Q: How does a nanobody grip a surface where oily and charged side chains lie side by side? This site on muconolactone Delta-isomerase, from Actinomycetes, mixes leucine and tryptophan with acids, arginines and exposed backbone, and any polar group that a binder covers needs a substitute for the water it loses.

The target sequence is: MEFLVRTENLLPPETSDETRERLRAAERERAQQLRAAGTLKRLWRVPGRNATVGLYEAEDPAVLHEALTSLPMWKWMDVRVEALATHPQER

The starting nanobody is: EVQLVESGGGLVQPGGSLTLSCAASGFTISDYFMAWYRQAPGKKRELVAGIGPYGRLIYMDSVKGRFTISRDNAKNSVYLQMNSLRAEDTAVYYCAASGVGGRRLEYWGQGTLVTVSS

This is the structural model for those sequences.
Amino acid sequence: MEFLVRTENLLPPETSDETRERLRAAERERAQQLRAAGTLKRLWRVPGRNATVGLYEAEDPAVLHEALTSLPMWKWMDVRVEALATHPQER
Amino acid sequence: EVQLVESGGGLVQPGGSLTLSCAASGFTISDYFMAWYRQAPGKKRELVAGIGPYGRLIYMDSVKGRFTISRDNAKNSVYLQMNSLRAEDTAVYYCAASGVGGRRLEYWGQGTLVTVSS
């Protein structure tokens, strides 16, 4: 199944630049692992917001949840998920 | 004009409860990270609880299970239910909204005092 995942990053503004960069680096590393596994297919940044849109593929919503909760930023992620089905015109 | 107005602070005994309210005007809270911060005398202002635009709830560890943040988008208001209050919860509580980009809080209320004392 494919999922469109919208994320707002709620990391507090008072977070030090050092801590912020450490978390961002760990997030990039975990995201690369999810890409290699085929779970994370594409990411977009939303201009003007601390936000991303991601296209994920997972067997079911529970597998997707495990992937999202494995991200280092999970504590600070505000997430909205849309499950997608193949449109008849794409078959 | 953007305003955040806190209310509901007061004096309460240990173990007691209070509900704080934050009424927003001049912007729509549903698009913002809304938060409660607190500052005790001689201490840094600290995040207590937050609610993201998609409903993510964030709490500092010392208030988990005792405090509940909620939002009523129709009333453009945010609430903090504080239960099982302790002396260390004594502080001025501020309502805040995070601006675009997440790097700063653009809007702050004036604060409401909560005193927990015997």

A: All structures and outcomes here are computed predictions, and no binding has been measured. Each variant is compared with the working design, meaning the best so far. Residues are numbered sequentially along each chain, without an antibody numbering scheme, and CDR1, CDR2 and CDR3 are the nanobody's variable loops.

Q: What happens when the binder's Val100, in CDR3, goes to Ser?

A: Predicted binding is essentially unchanged. Valine rests against the target's Arg49, while the smaller, polar serine only grazes it, so that packing seems to contribute little. The starting sequence remains the working design.

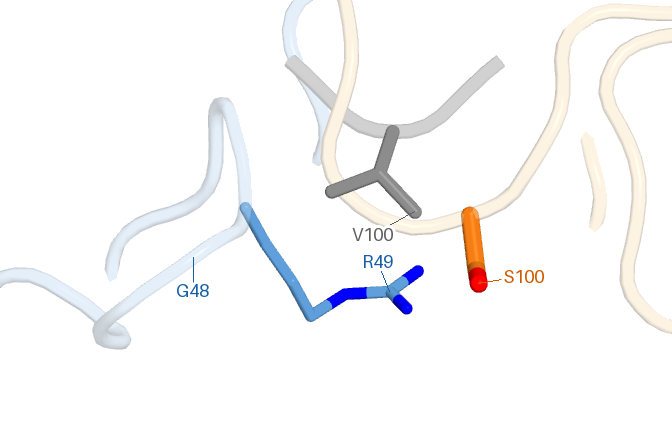
Binder Val100 to Ser, with the old side chain gray, the new one orange, and target Gly48 and Arg49 blue. The close-ups each come from a single predicted structure, whose polar contacts are dashed; the text follows the consensus of the predictions, so the two can differ.

Q: And Tyr54 to Ala, in CDR2?

A: That is expected to hurt badly. The tyrosine lies across the target's strand residues Arg6, Glu8, Asp78, Val79 and Arg80, and its backbone hydrogen-bonds to Asp78. With alanine, the nanobody has no reliable placement. A methyl group presumably cannot replace a broad ring lying on the carbon-rich stems of those side chains.

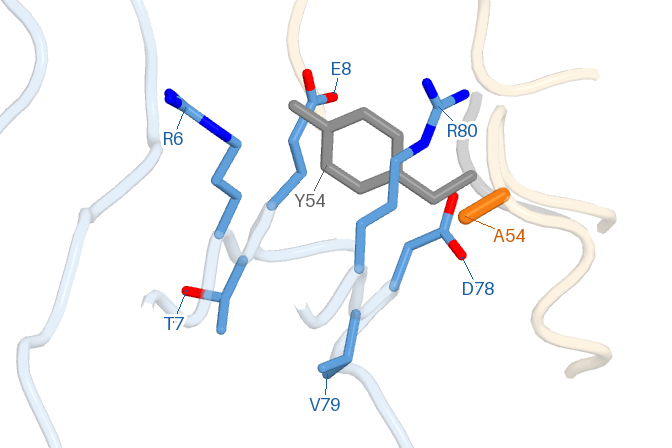
Binder Tyr54 to Ala, with target Arg6, Glu8, Asp78 and Arg80.

Q: What about Ile58 to Thr, further along CDR2?

A: It is also expected to hurt greatly. Isoleucine nestles against the target's Leu10 and Trp76, and the variant yields no dependable complex. Threonine keeps the branched shape but is shorter and carries a hydroxyl, probably a poor match for this oily patch.

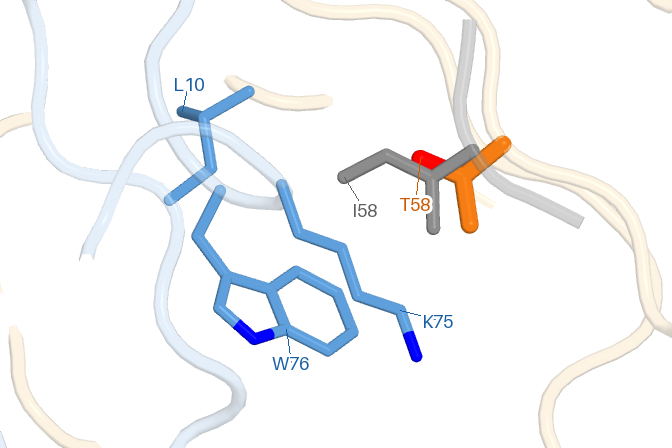
Binder Ile58 to Thr, beside target Leu10, Lys75 and Trp76.

Q: How does Tyr54 to Ser fare?

A: Predicted binding suffers heavily, and the nanobody's position becomes uncertain. Serine offers a hydroxyl, as tyrosine does, but lacks the ring that spreads over the target's strands. A hydroxyl alone is apparently not enough.

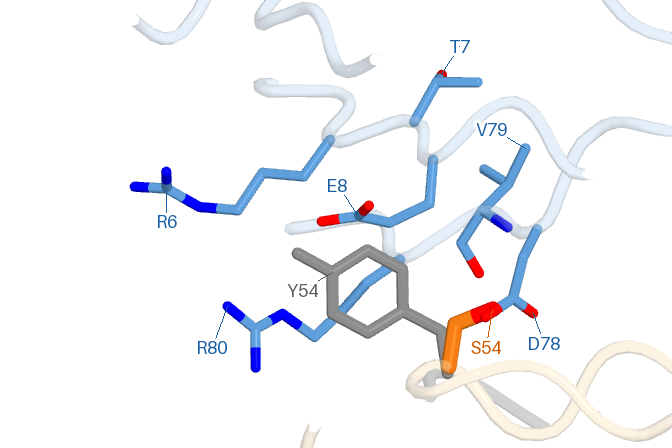
Binder Tyr54 to Ser, overlaid on the earlier pose near target Arg6, Glu8 and Asp78.

Q: Suppose Phe33 to Trp in CDR1, Tyr54 to Asn in CDR2 and Gly102 to Phe in CDR3 come together?

A: The combination is expected to hurt severely. Beforehand, Phe33 leans on the target's Leu10, Tyr54 covers the strands and Gly102 skims the target's Asn50. Afterwards there is no trustworthy arrangement to inspect. Losing the tyrosine could be sufficient, given the earlier variants, but the two enlarged side chains may share the blame.

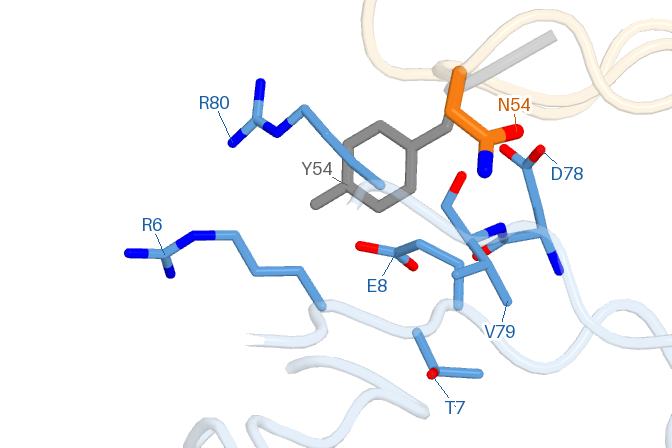
Binder Tyr54 to Asn, overlaid on the earlier pose near target Arg6, Asp78 and Arg80.

Q: What of Phe33 to Tyr, combined with Val100 to Ser and Arg103 to Val in CDR3?

A: This set is expected to help, and it becomes the working design. The binder's Arg103 sits near the target's Arg20 and Arg24, positive beside positive. Valine removes that likely repulsion and settles against the target's Asn50. Ser100 forms a backbone-to-backbone hydrogen bond with Asn50, and the backbone of the binder's Gly99 gains one to the target's Arg49. Tyr33 keeps the contact with Leu10. CDR3 appears better seated, though this variant cannot divide the credit among its replacements.

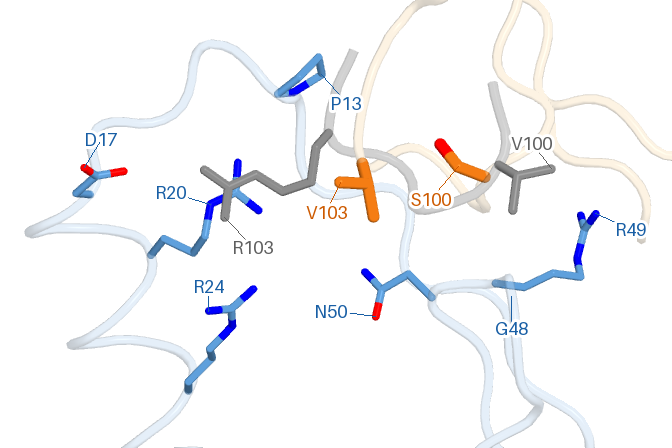
Binder Arg103 to Val and Val100 to Ser, with target Arg20, Arg24, Arg49 and Asn50.

Q: On that background, what does Leu105 to Ile in CDR3 do?

A: No real change is expected, so leucine stays. It touches the target's Pro13, whereas isoleucine, which branches closer to the backbone, finds no lasting contact. That suggests the proline contact is a minor one.

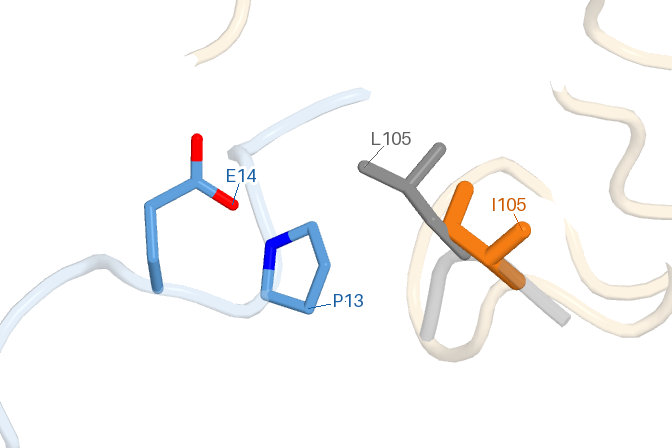
Binder Leu105 to Ile, near target Pro13 and Glu14.

Q: And Gly52 to Leu, in CDR2?

A: The replacement is expected to hurt a great deal. Glycine just brushes the target's Leu10 and Asp78, and leucine leaves the complex unresolved. Having no side chain may be what lets the loop approach so closely or adopt its shape.

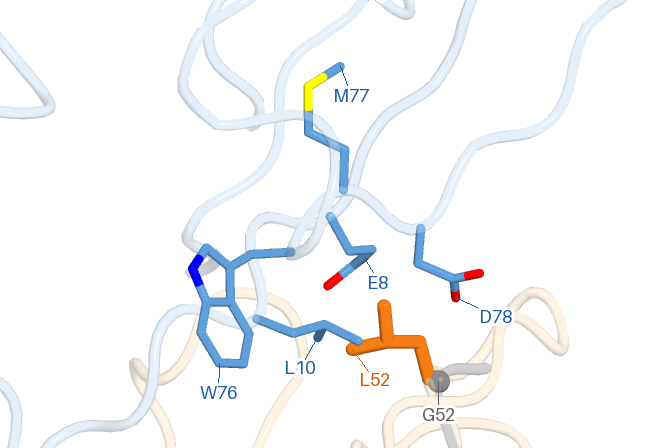
Binder Gly52 to Leu, overlaid on the earlier pose near target Leu10, Trp76 and Asp78.

Q: What comes of Arg56 to Trp, in the same loop?

A: A large loss in predicted binding. Arginine runs along the target's Trp74, Lys75, Met77 and Asp78, hydrogen-bonding to the backbone of Trp74, Lys75 and Met77, while its own backbone bonds to Asp78. The tryptophan variant cannot be placed with confidence. A rigid ring probably cannot mimic a flexible chain tipped with hydrogen-bond donors.

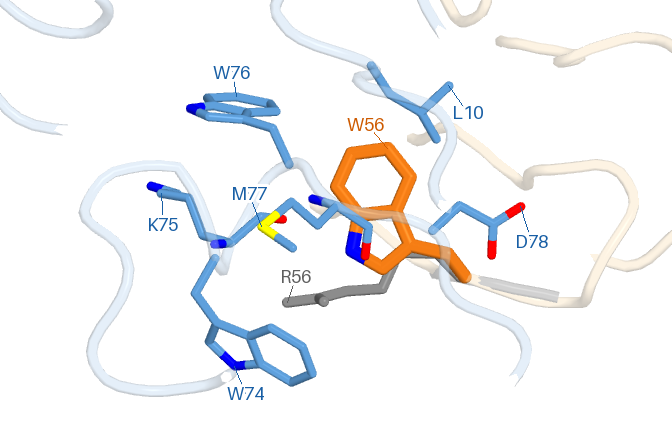
Binder Arg56 to Trp, overlaid on the earlier pose beside target Trp74 through Asp78.

Q: And Arg56 to Val?

A: This too is expected to hurt sharply, with no credible docking. Valine is short and its side chain donates no hydrogen bonds, so it would leave the target backbone around Trp74 without its partner. Excess bulk alone therefore seems unlikely to explain both results here.

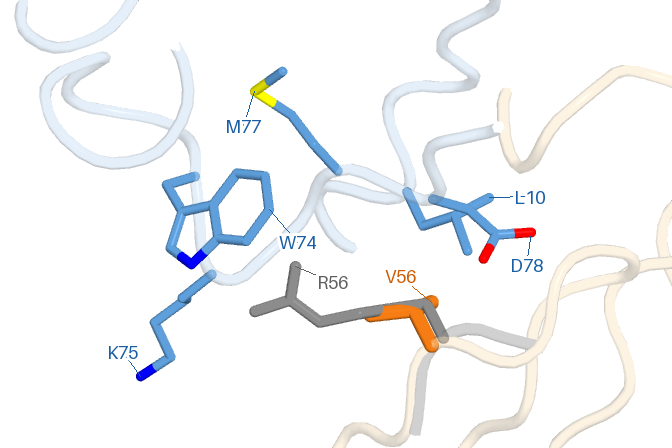
Binder Arg56 to Val, with target Trp74, Lys75, Met77 and Asp78.

Q: How about Tyr54 to Arg?

A: Predicted binding falls steeply, and no settled complex emerges. Arginine is large and could in principle pair with the target's Glu8 or Asp78, but the target's Arg6 and Arg80 border the same spot. A neutral aromatic ring seems to suit that mixture better than either a positive charge or a small side chain.

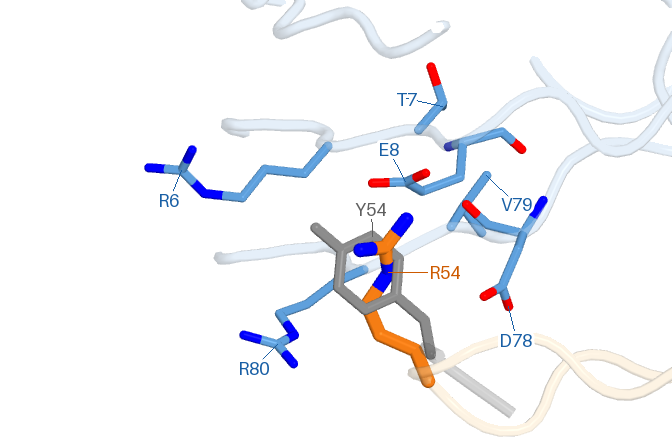
Binder Tyr54 to Arg, overlaid on the earlier pose among target Arg6, Glu8, Asp78 and Arg80.

Q: What if Gly52 to Val and Ile58 to Asp in CDR2 accompany Gly99 to Glu in CDR3?

A: Together they are expected to hurt badly. The new contacts are too uncertain to read, but the old ones suggest causes. Valine adds bulk where Gly52 lies close to the target, and aspartate brings a charge where Ile58 meets the target's Leu10 and Trp76. Gly99 bonds to Arg49 through its backbone, and the glutamate's effect cannot be separated from the rest.

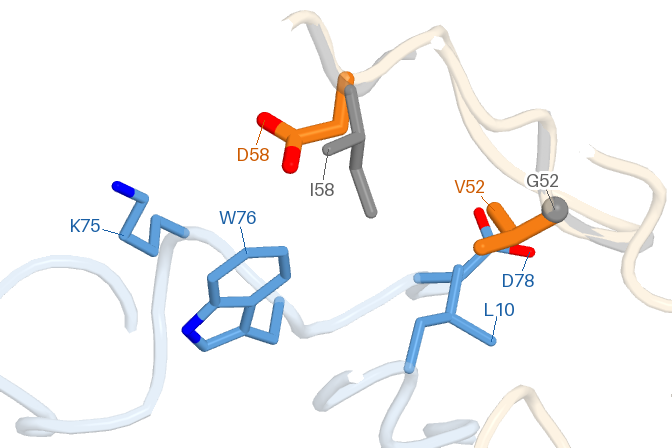
Binder Ile58 to Asp and Gly52 to Val, overlaid on the earlier pose near target Leu10, Trp76 and Asp78.

Q: What does Val103 to Ile do in CDR3?

A: It is expected to help, and the working design takes it on. Valine contacts the target's Asn50, while isoleucine reaches Arg49 as well. The extra carbon plausibly fills more space against this target loop without bringing back a positive charge.

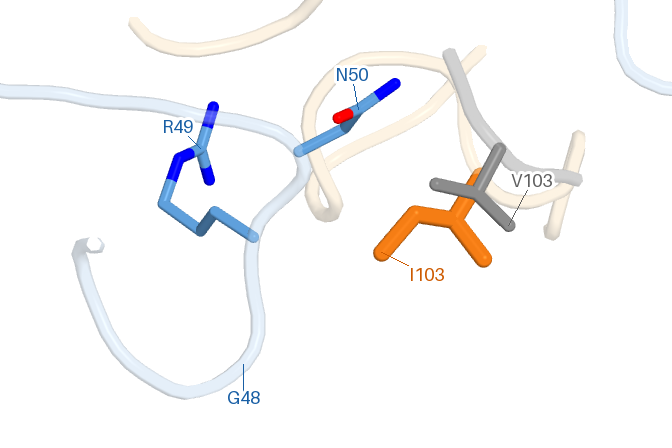
Binder Val103 to Ile, with target Gly48, Arg49 and Asn50.

Q: And Gly101 to Tyr, nearby?

A: That one is expected to hurt. Glycine lightly touches the target's Glu8, Asn9, Leu10, Arg49 and Asn50, whereas tyrosine only grazes Arg49. The backbone hydrogen bonds from the binder's Gly99 and Ser100 to Arg49 and Asn50 also disappear. The ring seems to shift the loop, at its neighbours' expense.

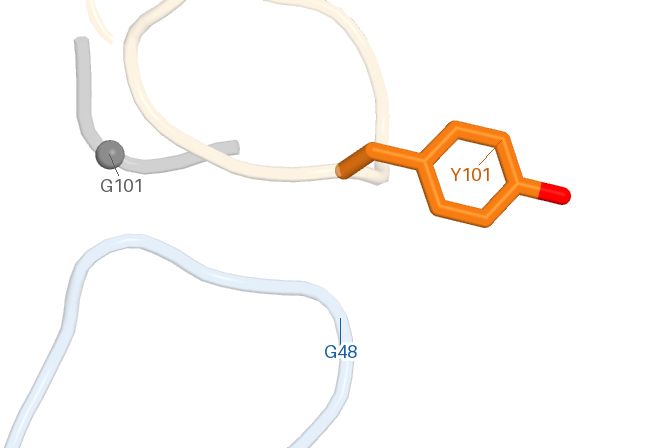
Binder Gly101 to Tyr near target Gly48, with the old binder overlaid on the new pose.

Q: What about Gly101 to Glu, Gly102 to Thr and Leu105 to Trp, all in CDR3?

A: The prediction is that they hurt. Glu101 rests on the target's Gly48 and bonds with it backbone to backbone. Thr102 loses the glycine's faint contacts with the target's Asn9, Leu11 and Pro13, and Trp105 meets Pro13 as leucine does. These contacts don't clearly explain the decline. Losing glycine flexibility is a possible cause, but no replacement can be singled out.

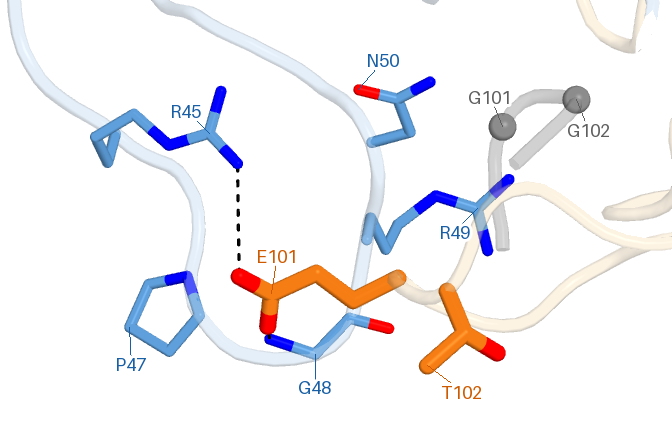
Binder Gly101 to Glu and Gly102 to Thr near target Gly48, Arg49 and Asn50, with the old binder overlaid on the new pose.

Q: Back in CDR2, how does Arg56 to Lys compare?

A: It is expected to be about neutral, and arginine is retained. In the working design, arginine bonds to the target backbone at Trp74 and Met77. Lysine does so at Trp74 and Lys75, lies against Leu10, Met77 and Asp78, and keeps the backbone bond to Asp78. Set beside tryptophan and valine, this points to a need for a long, flexible, positive hydrogen-bond donor.

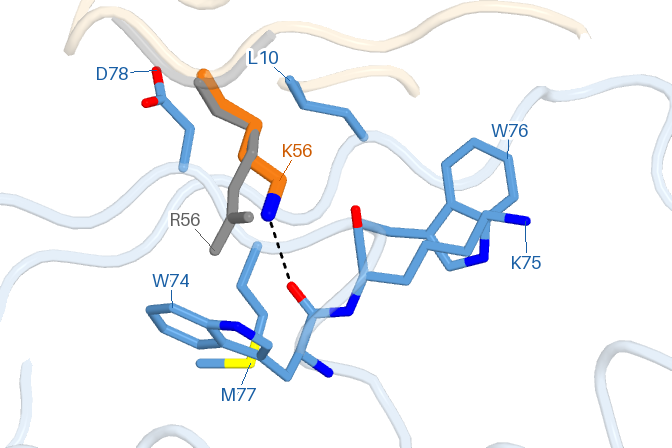
Binder Arg56 to Lys, with target Leu10 and Trp74 through Asp78.

Q: What if Tyr33 goes back to Phe in CDR1?

A: The reversal is expected to hurt, so tyrosine stays. Both rings sit on the target's Leu10, and the contacts don't reveal why the hydroxyl matters. The variant does isolate one member of the earlier successful trio, indicating that Tyr33 contributes in the present background.

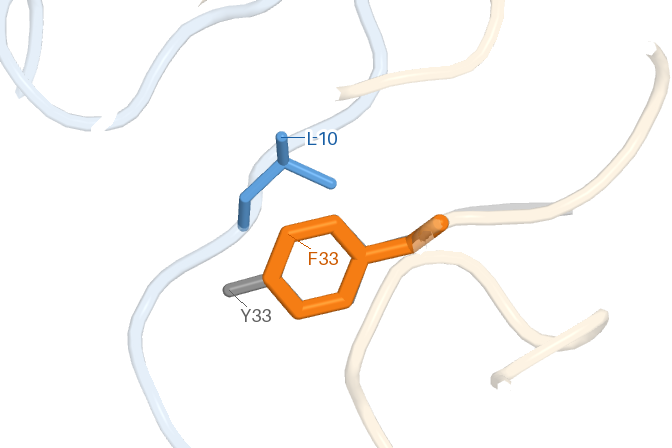
Binder Tyr33 to Phe, beside target Leu10.

Q: And Gly99 to Phe, in CDR3?

A: Predicted binding holds roughly level, and glycine is kept. Phenylalanine preserves the backbone bond to the target's Arg49 and adds packing against it, while the binder's Asp31 gains a backbone bond to the same arginine. There is evidently room for a ring, but added contacts need not make a better design.

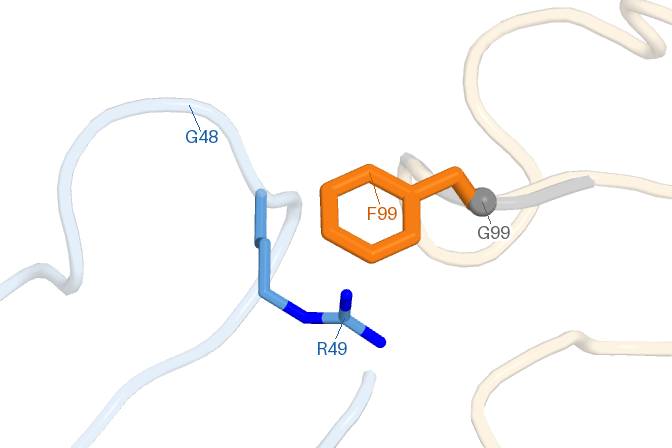
Binder Gly99 to Phe, with target Gly48 and Arg49.

Q: What does Pro53 to Arg do in CDR2?

A: It is expected to help, and it joins the working design. Proline simply rests against the target's Glu8. Arginine keeps that contact, adds a salt bridge to Glu8, and hydrogen-bonds to the target's Asp78 through its backbone, plausibly using the amide hydrogen that proline lacks. These gains apparently outweigh its closeness to the target's positive Arg49 and the loss of contact between the binder's Tyr54 and Glu8.

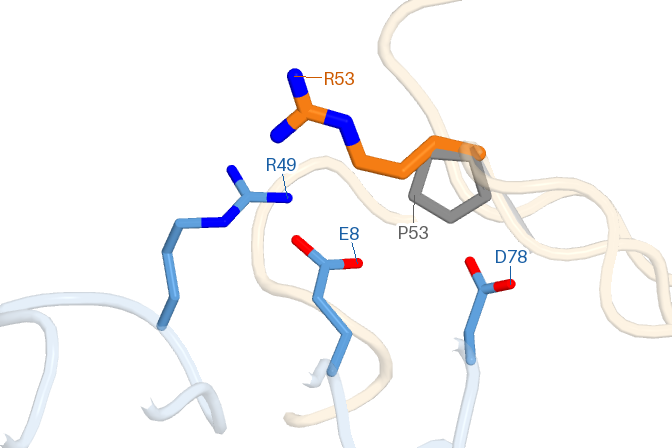
Binder Pro53 to Arg, with target Glu8, Arg49 and Asp78.

Q: Which design comes out best overall?

A: The one carrying Phe33 to Tyr, Pro53 to Arg, Val100 to Ser and Arg103 to Ile, the last by way of valine. Its predicted binding is far better than that of the start, and its interface is modelled with confidence.

Its sequence is: EVQLVESGGGLVQPGGSLTLSCAASGFTISDYYMAWYRQAPGKKRELVAGIGRYGRLIYMDSVKGRFTISRDNAKNSVYLQMNSLRAEDTAVYYCAASGSGGIRLEYWGQGTLVTVSS

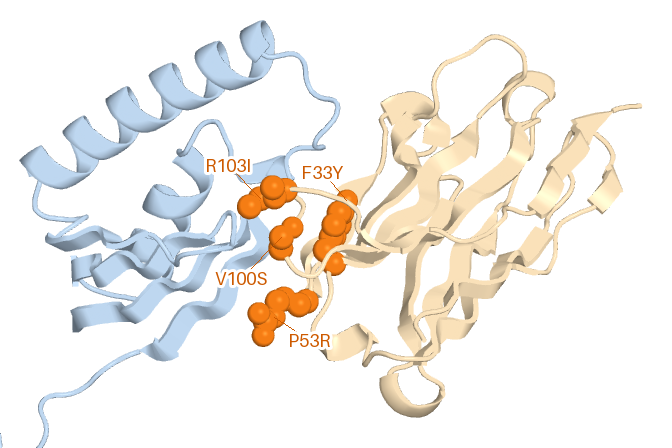
The whole final complex, with the target pale blue, the binder pale orange and side chains that differ from the start as orange spheres.

Q: So what does this target want from a binder?

A: The predictions favor an interface anchored on CDR2, whose backbone from Arg53 to Arg56 hydrogen-bonds to the target's Asp78. Within that loop they favor glycine at 52, arginine at 53 to pair with the target's Glu8, and tyrosine at 54 to cover the strands. Position 56 suits arginine or lysine, reaching the target backbone near Trp74, and 58 suits an oily isoleucine against the target's Leu10 and Trp76.

Elsewhere on the binder, they favor tyrosine over phenylalanine at 33, isoleucine at 103 against the target's Arg49 and Asn50, and glycine at 101, with the backbone of 99 and 100 bonded to that same target loop. The side chains at 99, 100 and 105 look more tolerant. Framework Tyr37 and Leu47 meet the target's Glu14 and Trp76 respectively, though no variant tests them.

The predictions argue against bulk at 52 or 101, giving up the ring at 54, a short or aromatic side chain at 56, polarity at 58 and, probably, a positive charge at 103 near the target's Arg20 and Arg24.